# Changing an antibody Fv against a Chitinophaga DUF4945 protein

The surface this antibody Fv covers is a run of β-strands and neighbouring loops on a DUF4945 domain-containing protein from Chitinophaga, with hydrophobic side chains scattered among polar and charged ones. Every structure here, and every gain, loss or tie, is a computational estimate rather than a measurement.

Target: MKKIWIVFAVLLCCGACRKADIADKPGVSLPPVTNLALTAKDAGHVTLSWQIPTAIPTEIQQPLSVSVEVTQIVSAMKTISLSTELLPGAPVTYEYTLPDAAATYHFTVKLVGNTKKVDVNYSGTVYSPGETVANK

Starting Fv: VH: QVQLKQSGPGLVQPSQSLSITCTVSGFSLTSYGVHWVRQSPGKGLEWLGVIWGAGNKHYNTPFTSRLSINKDNSKSQVFFKMNSLQSNDTAIYYCARTGYGEPFVLAYWGQGTLVTVSA VL: DILLTQSPVILSVSPGERVSFSCRASQSDNNAVHWYQQRTNGSPRLLIKYDDMLESGIPSRFSGSGSGTDFTLSINSVESEDIADYYCQQNYNFRLTFGAGTKLELK

Modelled complex:
């Protein structure tokens, strides 16, 4: 059907996109958040902050959501997922009350979006790569 | 040696309040969470809430409107108060301490306080 | 809500036999399961934490295993002092939930 590689055009913009995005992509991708940081407000309370990249594929419905997964690190070999919260409206901060500040928690932040077009062969939900910070 | 000692048994009239004191020894309340759990024939073991070392709290959703957990670190005491008791609140009430850095593991338990709500 | 289903309700075994207690979570999740023993007129006692970690002071005949939705507590050679009720527990969204328990009795 469509053939063609936009090889000629892609070579013109190789710095921004790769051949693979055209020839074999099953869906679109989201960039990760940047500048993810965690600061303590007081004993037992933390604030996460991040930035959302401006270059979001037009195939993705906006505003995005943000997924925050909280994981307790019990040991090098055992981690426990405590919660995953989906934050609507593309927020750039998240406040969290620690259960026990003596424990070690990892916070993994992903962008989440839905494709504008429904394709029965692929999930309409797209997740970015995660970025992770810890309380200690 | 770690101990949690609870105030004695209680008979409570319907719609009255329940108060239980958990007096602890062998550790500092600033370093551990203290959970409250009750046990009844109808509901088994049921988690009620927790107060953390820093004084922050979480209550189980059904109890948020009538439960209050507080503590006095210098007296090594945790105070449990629940309002508006009904007959289905008849249970044995426990306080329990976490493991260090193990917020959802109940490592040491009090002896329990039998609370009977008269019909 | 997360439901923890323990089976069977009652285990009847002879001394020295191996016994296993089942705990099934109603949702597949990443949360650990902890196991407690409660003797008649006693308070619960922590046996196993984080699925398979034996608590200090607990006899080595106790062990835990499992992941996902299916978890098991085992006693490899039952002793008379093991007559008790056994409960599994996990946390989900910061709430603690307990199974209904399994009673261990000797024949």
């Amino acid at each position: 059907m469509k053939k063609i590689w936009i090889v000629f055009a892609v070579l013109l913009c190789c710095g921004a996109c790769r051949k693979a995005d055209i020839a074999d992509k099953p869906g679109v991708s989201l960039p990760p958040v940047t500048n993810l940081a965690l600061t303590a407000k007081d004993a037992g309370h933390v604030t996460l902050s991040w930035q959302i990249p401006t270059a979001i594929p037009t195939e993705i419905q906006q505003p995005l959501s943000v997924s925050v997964e909280v994981t307790q690190i019990v040991s090098a070999m055992k981690t426990i997922s405590l919660s995953t919260e989906l934050l609507p409206g593309a927020p750039v901060t998240y406040e969290y009350t620690l259960p026990d500040a003596a424990a070690t928690y990892h916070f993994t932040v992903k962008l989440v979006g839905n494709t504008k077009k429904v394709d029965v062969n692929y999930s309409g939900t797209v997740y970015s790569p995660g970025e992770t910070v810890a309380n200690k | 040696q770690v101990q949690l000692k609870q105030s004695g048994p209680g008979l409570v009239q319907p719609s009255q309040s329940l108060s239980i004191t958990c007096t602890v020894s062998g550790f500092s309340l600033t370093s551990y969470g203290v959970h409250w759990v009750r046990q009844s024939p109808g509901k088994g073991l049921e988690w009620l809430g927790v107060i953390w070392g820093a004084g922050n709290k979480h209550y189980n959703t059904p109890f948020t409107s009538r439960l209050s957990i507080n503590k006095d670190n210098s007296k090594s005491q945790v105070f449990f108060k629940m309002n508006s008791l009904q007959s289905n609140d008849t249970a044995i009430y426990y306080c329990a301490r976490t493991g260090y850095g193990e917020p959802f593991v109940l490592a040491y338990w009090g002896q329990g306080t039998l609370v009977t709500v008269s019909a | 809500d997360i439901l923890l289903t323990q089976s069977p309700v009652i285990l009847s075994v002879s001394p020295g036999e191996r016994v296993s207690f089942s705990c099934r979570a109603s949702q597949s999740d990443n949360n650990a399961v902890h196991w407690y023993q409660q003797r008649t007129n006693g308070s619960p006692r922590l046996l196993i934490k984080y699925d398979d970690m034996l608590e200090s002071g607990i006899p080595s005949r106790f062990s835990g295993s499992g992941s996902g939705t299916d978890f098991t507590l085992s006693i490899n050679s039952v002793e008379s002092e093991d007559i008790a009720d056994y409960y599994c527990q996990q946390n989900y969204n910061f709430r603690l939930t307990f199974g209904a328990g399994t009673k261990l009795e000797l024949k």

Numbering is sequential along each chain. Antibody residues are marked VH or VL, and "the parent" is the best design so far, on which each round builds.

## Round 1: VH Gly101Asp

VH Gly101, in CDR-H3, hydrogen-bonds through its backbone to target Gln72. With aspartate here, the Fv is predicted to bind far more loosely, so the parent stays. No reliable pose emerges. The new side chain may crowd the loop and bring negative charge too near target Asp100.

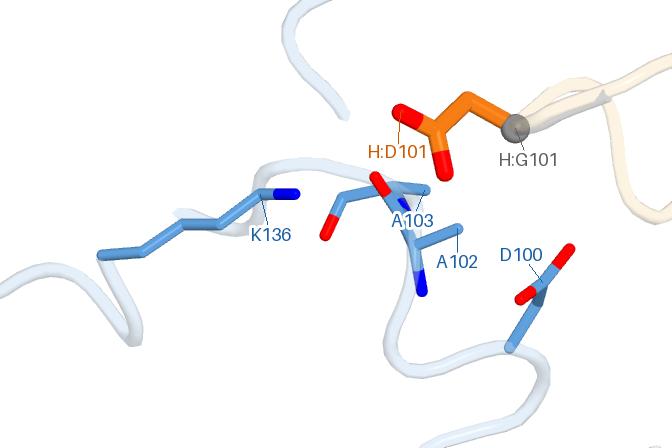
VH Gly101Asp laid onto the parent's pose near target Asp100, Ala102, Ala103 and Lys136, with the old side chain gray, the new one orange and target residues blue. The close-ups each come from a single predicted structure, whose polar contacts are dashed; the text follows the consensus of the predictions, so the two can differ.

## Round 2: VH Trp52Val + VL Tyr50Leu

VH Trp52 (CDR-H2) rests against target Pro99 and Asp100. VL Tyr50 (CDR-L2) contacts target Val74, Lys78 and Ile80, and its backbone hydrogen-bonds to that lysine. The variant is expected to associate much less readily and is dropped. Its placement is uncertain. Smaller aliphatic side chains probably cover less surface than the rings do, though either change could be responsible.

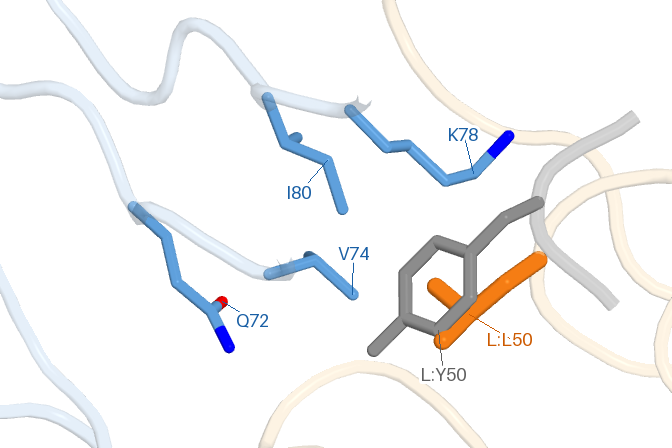
VL Tyr50Leu with target Gln72, Val74, Lys78 and Ile80.

## Round 3: VH Tyr100Pro

VH Tyr100, in CDR-H3, lies against target Ala102. Proline makes for a worse predicted binder and is not kept. The complex has no dependable pose, perhaps because proline both removes the aromatic surface and restricts the backbone.

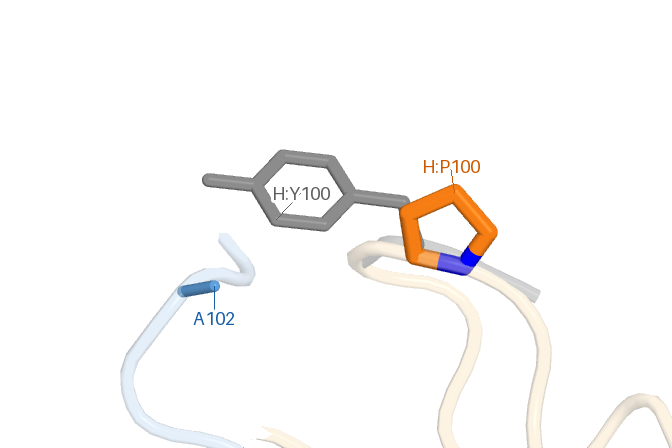
VH Tyr100Pro beside target Ala102.

## Round 4: VH Pro103Glu + VL Ala32Arg

VH Pro103 (CDR-H3) sits against target Gln72 and Asp100, while VL Ala32 (CDR-L1) grazes target Ile80. Together the changes severely hinder predicted binding, and both are discarded. No clear binding mode remains. Glutamate near an aspartate and a bulky arginine near an isoleucine are both plausible problems, but this round cannot separate them.

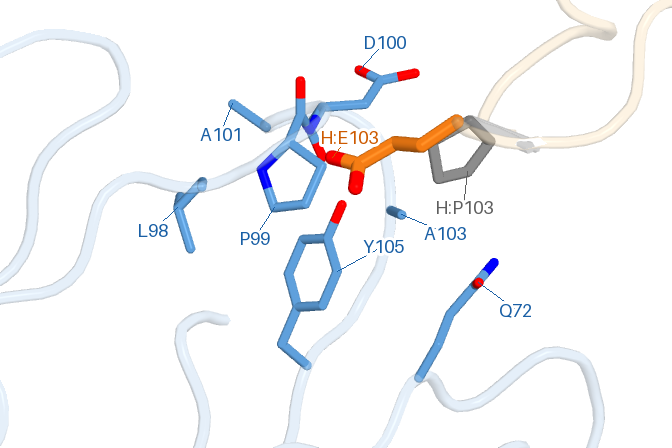
VH Pro103Glu laid onto the parent's pose, with target Gln72, the Leu98 to Ala101 stretch, Ala103 and Tyr105.

## Round 5: VH Tyr100Gly

This change removes the VH ring that contacts target Ala102. The Fv is modelled to bind more loosely, so tyrosine stays. Glycine only brushes target Asp100. Since flexible glycine and rigid proline both lose ground, the missing tyrosine side chain is the likeliest shared cause.

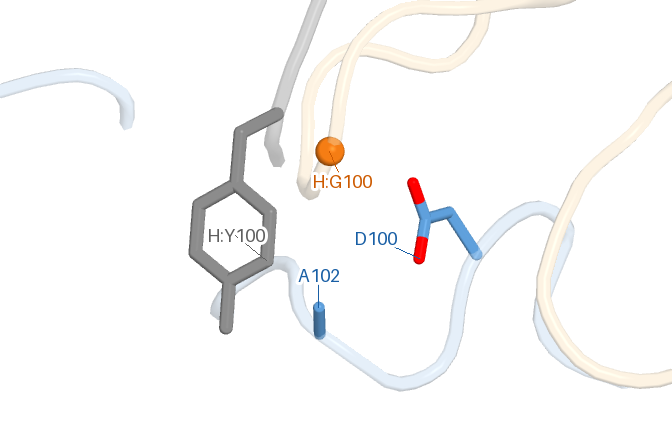
VH Tyr100Gly with target Asp100 and Ala102.

## Round 6: VH Ala54Ile

VH Ala54, in CDR-H2, has no consistent contact with the target. The isoleucine variant is predicted to associate more readily and becomes the parent. VH Ile54 reaches target Gly44, and VL Asn93 gains a backbone-to-backbone hydrogen bond with target Leu82. The larger hydrophobic side chain probably fills space at the rim of the interface.

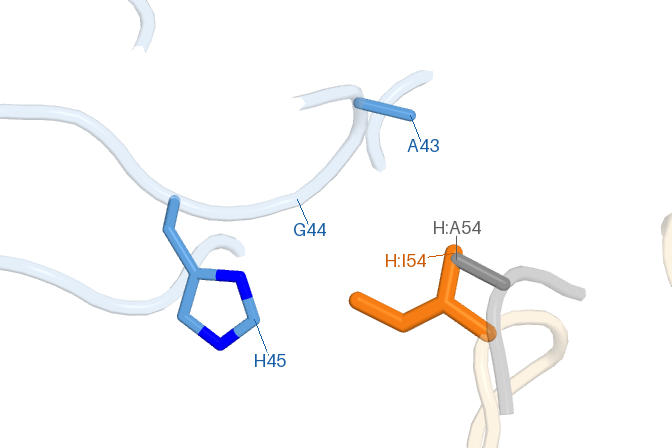
VH Ala54Ile near target Ala43, Gly44 and His45.

## Round 7: VL Tyr50Phe

In the current parent, VL Tyr50 leans on target Val74 and Ile80. Phenylalanine makes for a far worse computed binder and is rejected. The pose becomes uncertain although only a hydroxyl is removed. The parent shows no hydrogen bond from that group, so the contacts don't explain the loss.

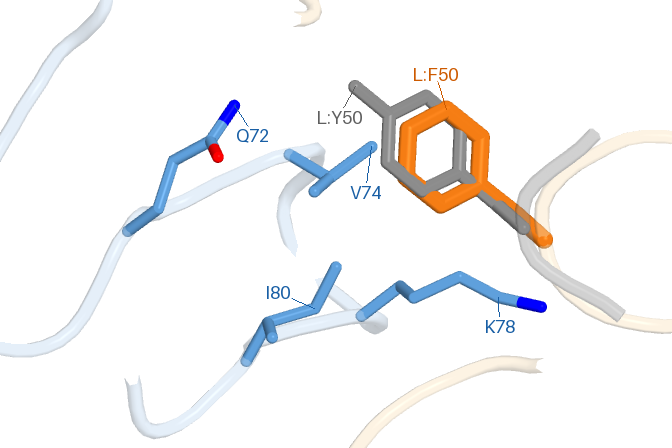
VL Tyr50Phe among target Gln72, Val74, Lys78 and Ile80.

## Round 8: VH Phe104Asp + VL Tyr92Ala

VH Phe104 (CDR-H3) bridges target Leu82 and Pro99, and VL Tyr92 (CDR-L3) just reaches the same leucine. The pair greatly hinders predicted binding, leaving the parent in place. No trustworthy pose results. Burying a carboxylate between nonpolar residues is likely costly, but the lost tyrosine may contribute too.

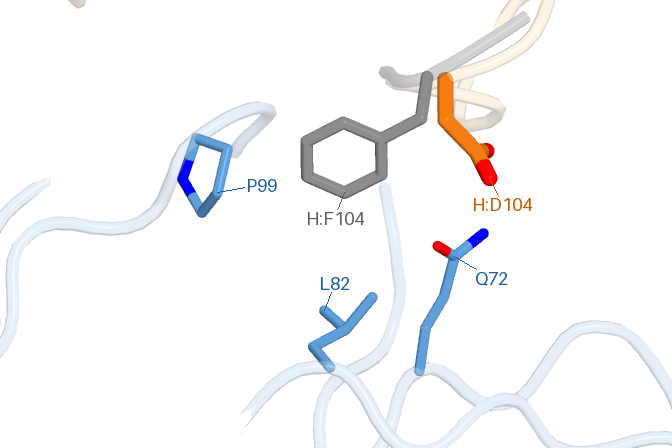
VH Phe104Asp with target Gln72, Leu82 and Pro99.

## Round 9: VH Trp52Phe

VH Trp52 now lies against target Pro99. With phenylalanine, the Fv is predicted to bind far more tightly, and this is the new parent.

The smaller ring keeps the proline contact. VH Ile54 adds target Thr97, VH Pro103 adds target Pro99, and VH Gly101 regains its backbone hydrogen bond to target Gln72. VL Phe94 loses target Leu82 and Ser83. Aromatic rings pair well with proline, and a more compact one may let the VH loops settle closer.

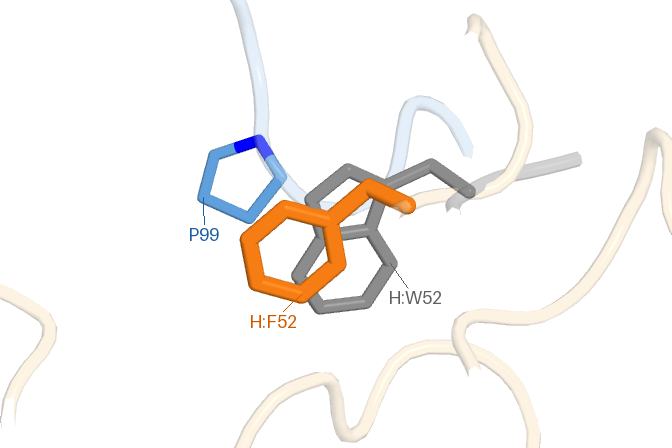
VH Trp52Phe beside target Pro99.

## Round 10: VH Asn56Gln

VH Asn56, in CDR-H2, contacts target Thr97. The glutamine variant is expected to associate about as readily as the parent, which is retained. The threonine contact persists, and VH Ile54 picks up target His45. Either amide length seems to fit.

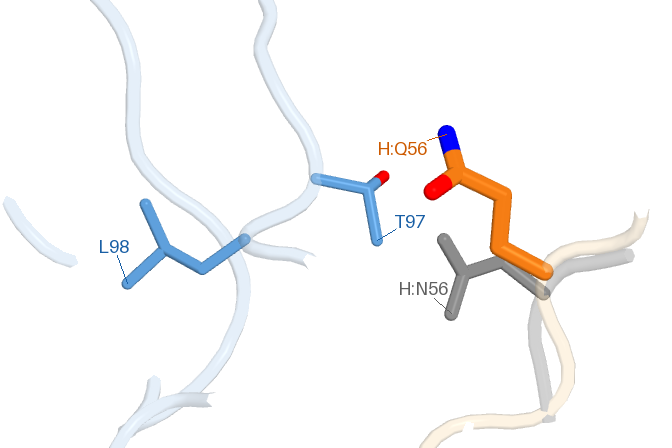
VH Asn56Gln with target Thr97 and Leu98.

## Round 11: VL Asn31Ile + VL Asn91Ala

VL Asn31 (CDR-L1) skims target Ile80 and Ser81, and VL Asn91 (CDR-L3) skims target Leu82. The pair makes for a better predicted binder, and both changes carry forward.

VL Ile31 has no stable target contact, and VL Ala91 only grazes target Ser81. However, VL Asn93 gains a hydrogen bond to the backbone of target Thr84, while VH Ile54 trades target Thr97 for His45. The benefit looks indirect, perhaps a reseating of the VL loops, and neither change can be credited alone.

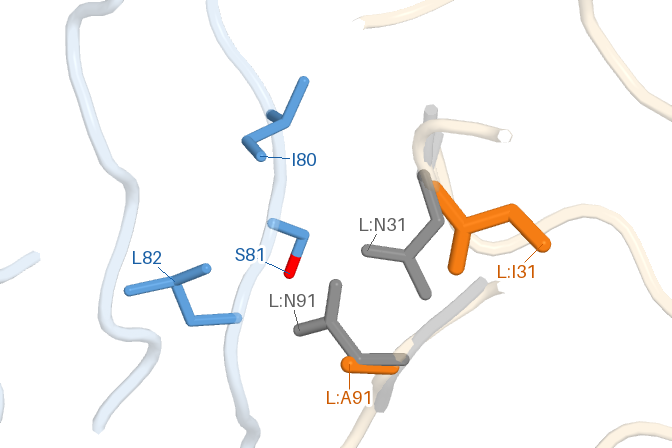
VL Asn31Ile + VL Asn91Ala near target Ile80, Ser81 and Leu82.

## Round 12: VL Tyr92Ala

VL Tyr92 now lies along target Ser81, Leu82 and Ser83 and hydrogen-bonds to target Thr84. Alanine hinders predicted binding and is not adopted.

It makes only glancing contact with target Ile80 and Ser81. VL Asn30 rearranges along target Thr79 to Ser81, VH Gly101 loses its bond to target Gln72, and VL Met53 leaves target Val74. The tyrosine probably helps position the whole Fv.

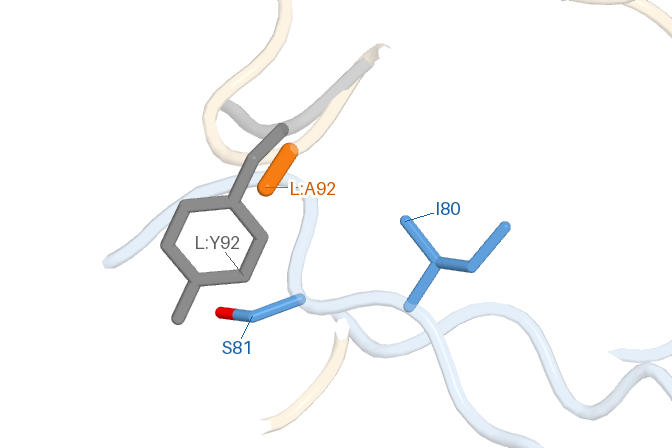
VL Tyr92Ala with target Ile80 and Ser81, the parent laid onto the variant's pose.

## Round 13: VL Tyr92Asn

Here an amide replaces the VL ring spanning target Ser81 to Thr84. The Fv is modelled to bind far more loosely, so tyrosine stays. Asparagine merely brushes target Ser81. VL Asn30 loses its hydrogen bond to the target Thr79 backbone, and VL Met53 loses target Val74 and Lys78. Polarity without reach seems insufficient, though it is unclear why the drop exceeds alanine's.

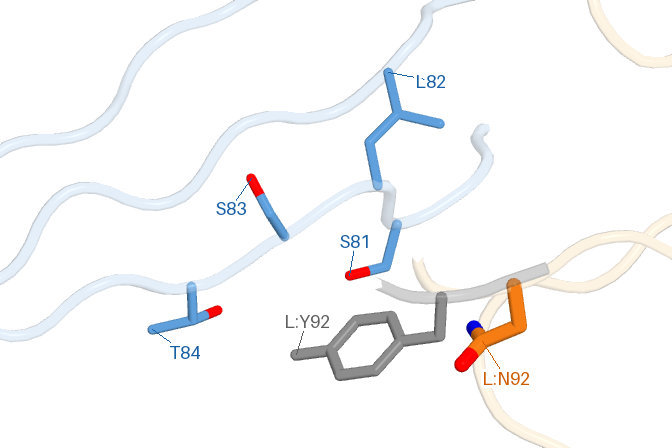
VL Tyr92Asn with target Ser81, Leu82, Ser83 and Thr84.

## Round 14: VL Asn93Gln

VL Asn93, in CDR-L3, pairs backbone to backbone with target Leu82, contacts Ser83 and hydrogen-bonds to the Thr84 backbone. The glutamine variant is predicted to associate less readily and is set aside. Its backbone pairs with target Ser81 instead, and VL Asn30 loses its bond to the target Thr79 backbone. The extra methylene appears to shift the loop's register along the strand.

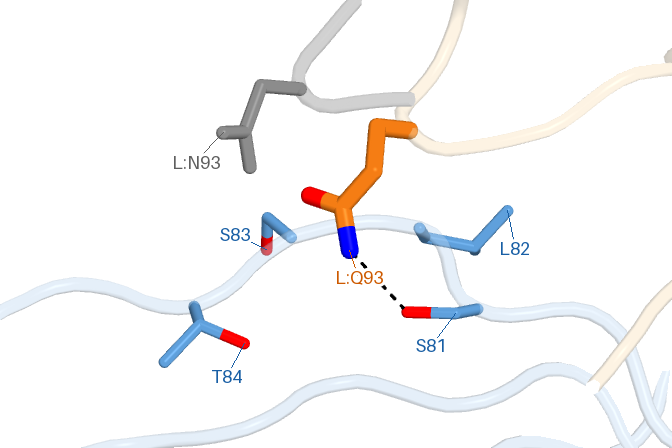
VL Asn93Gln with target Ser81, Leu82, Ser83 and Thr84.

## Round 15: VH Phe104Trp

VH Phe104 still bridges target Leu82 and Pro99. Tryptophan makes for an essentially unchanged predicted binder, and the parent stands. The larger ring touches both residues only lightly, while VL Phe94 moves from target Pro99 to Ser83 and Glu85. Gains and losses may simply cancel.

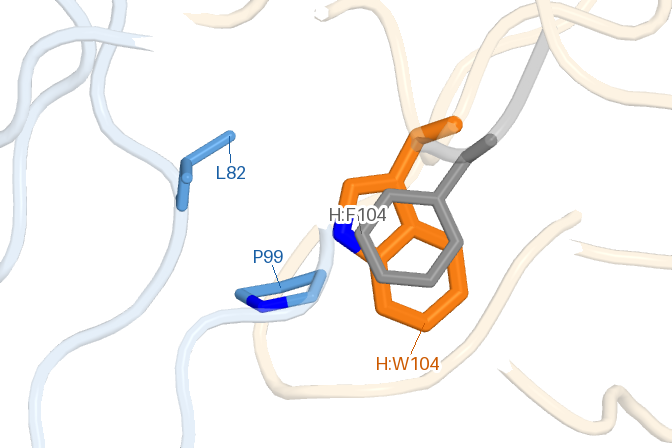
VH Phe104Trp with target Leu82 and Pro99.

## Round 16: VL Tyr50Phe + VL Tyr92Arg

VL Tyr50 covers target Val74 and Ile80, and VL Tyr92 runs along target Ser81 to Thr84. The combination hinders computed binding and is not kept.

VL Phe50 retains both contacts. VL Arg92 contacts target Leu82 and Ser83 and hydrogen-bonds to the Leu82 backbone and Thr84, but misses Ser81. These largely preserved contacts explain little. Tyr50Phe lost ground alone in an earlier parent, so arginine need not be the cause.

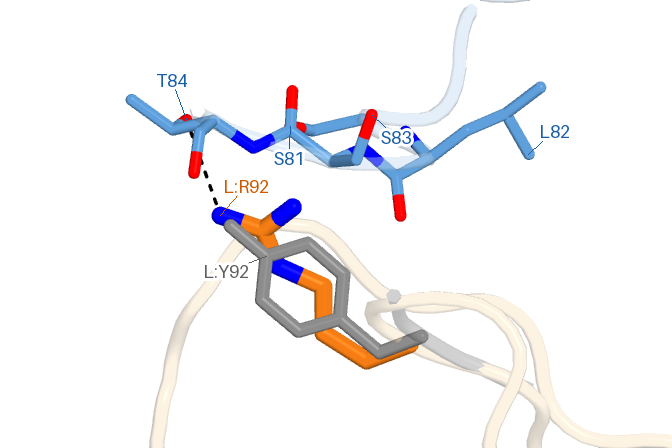
VL Tyr92Arg with target Ser81 to Thr84, the parent laid onto the variant's pose.

## Round 17: VH Ile54Val

VH Ile54 rests against target Gly44 and His45. With valine, the Fv is predicted to bind about as tightly as the parent, so isoleucine stays. Valine lightly touches target His45, Thr97 and Leu98. Either branched side chain seems adequate, suggesting that the Gly44 contact itself is dispensable.

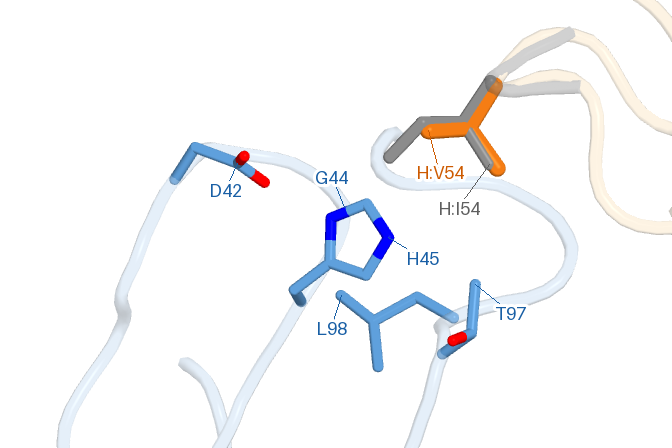
VH Ile54Val near target Asp42, Gly44, His45, Thr97 and Leu98.

## What this target wants

The best design comes from round 11 and carries VH Trp52Phe + VH Ala54Ile + VL Asn31Ile + VL Asn91Ala. It is predicted to bind far better than the starting Fv, with a confidently modelled interface.

Final Fv: VH: QVQLKQSGPGLVQPSQSLSITCTVSGFSLTSYGVHWVRQSPGKGLEWLGVIFGIGNKHYNTPFTSRLSINKDNSKSQVFFKMNSLQSNDTAIYYCARTGYGEPFVLAYWGQGTLVTVSA VL: DILLTQSPVILSVSPGERVSFSCRASQSDNIAVHWYQQRTNGSPRLLIKYDDMLESGIPSRFSGSGSGTDFTLSINSVESEDIADYYCQQAYNFRLTFGAGTKLELK

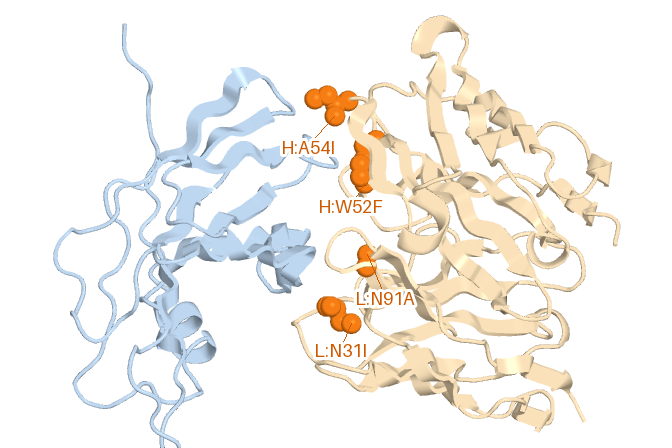
The final complex, with the target pale blue, the Fv pale orange and side chains that differ from the start as orange spheres.

Around target Pro99, the predictions favor aromatic rings: phenylalanine over tryptophan at VH 52, and either at VH 104, which also reaches target Leu82. They favor tyrosine at VH 100 against target Ala102, isoleucine or valine at VH 54 near target His45, and either amide at VH 56.

Along the target strand from Lys78 to Thr84, they favor packing combined with well-placed hydrogen bonds. That means tyrosine at VL 50 over target Val74 and Ile80, tyrosine at VL 92, and the short amide of asparagine at VL 93. VL Ile31 and Ala91 are supported only as a pair. The VL Asp51 salt bridge to target Lys78 appears in both the starting and final designs but is untested.

The predictions argue against shrinking the contacting tyrosines, lengthening VL Asn93 or putting aspartate at VH 101. Acidic residues at VH 103 and 104 also look unfavorable, though each is tested only alongside another change.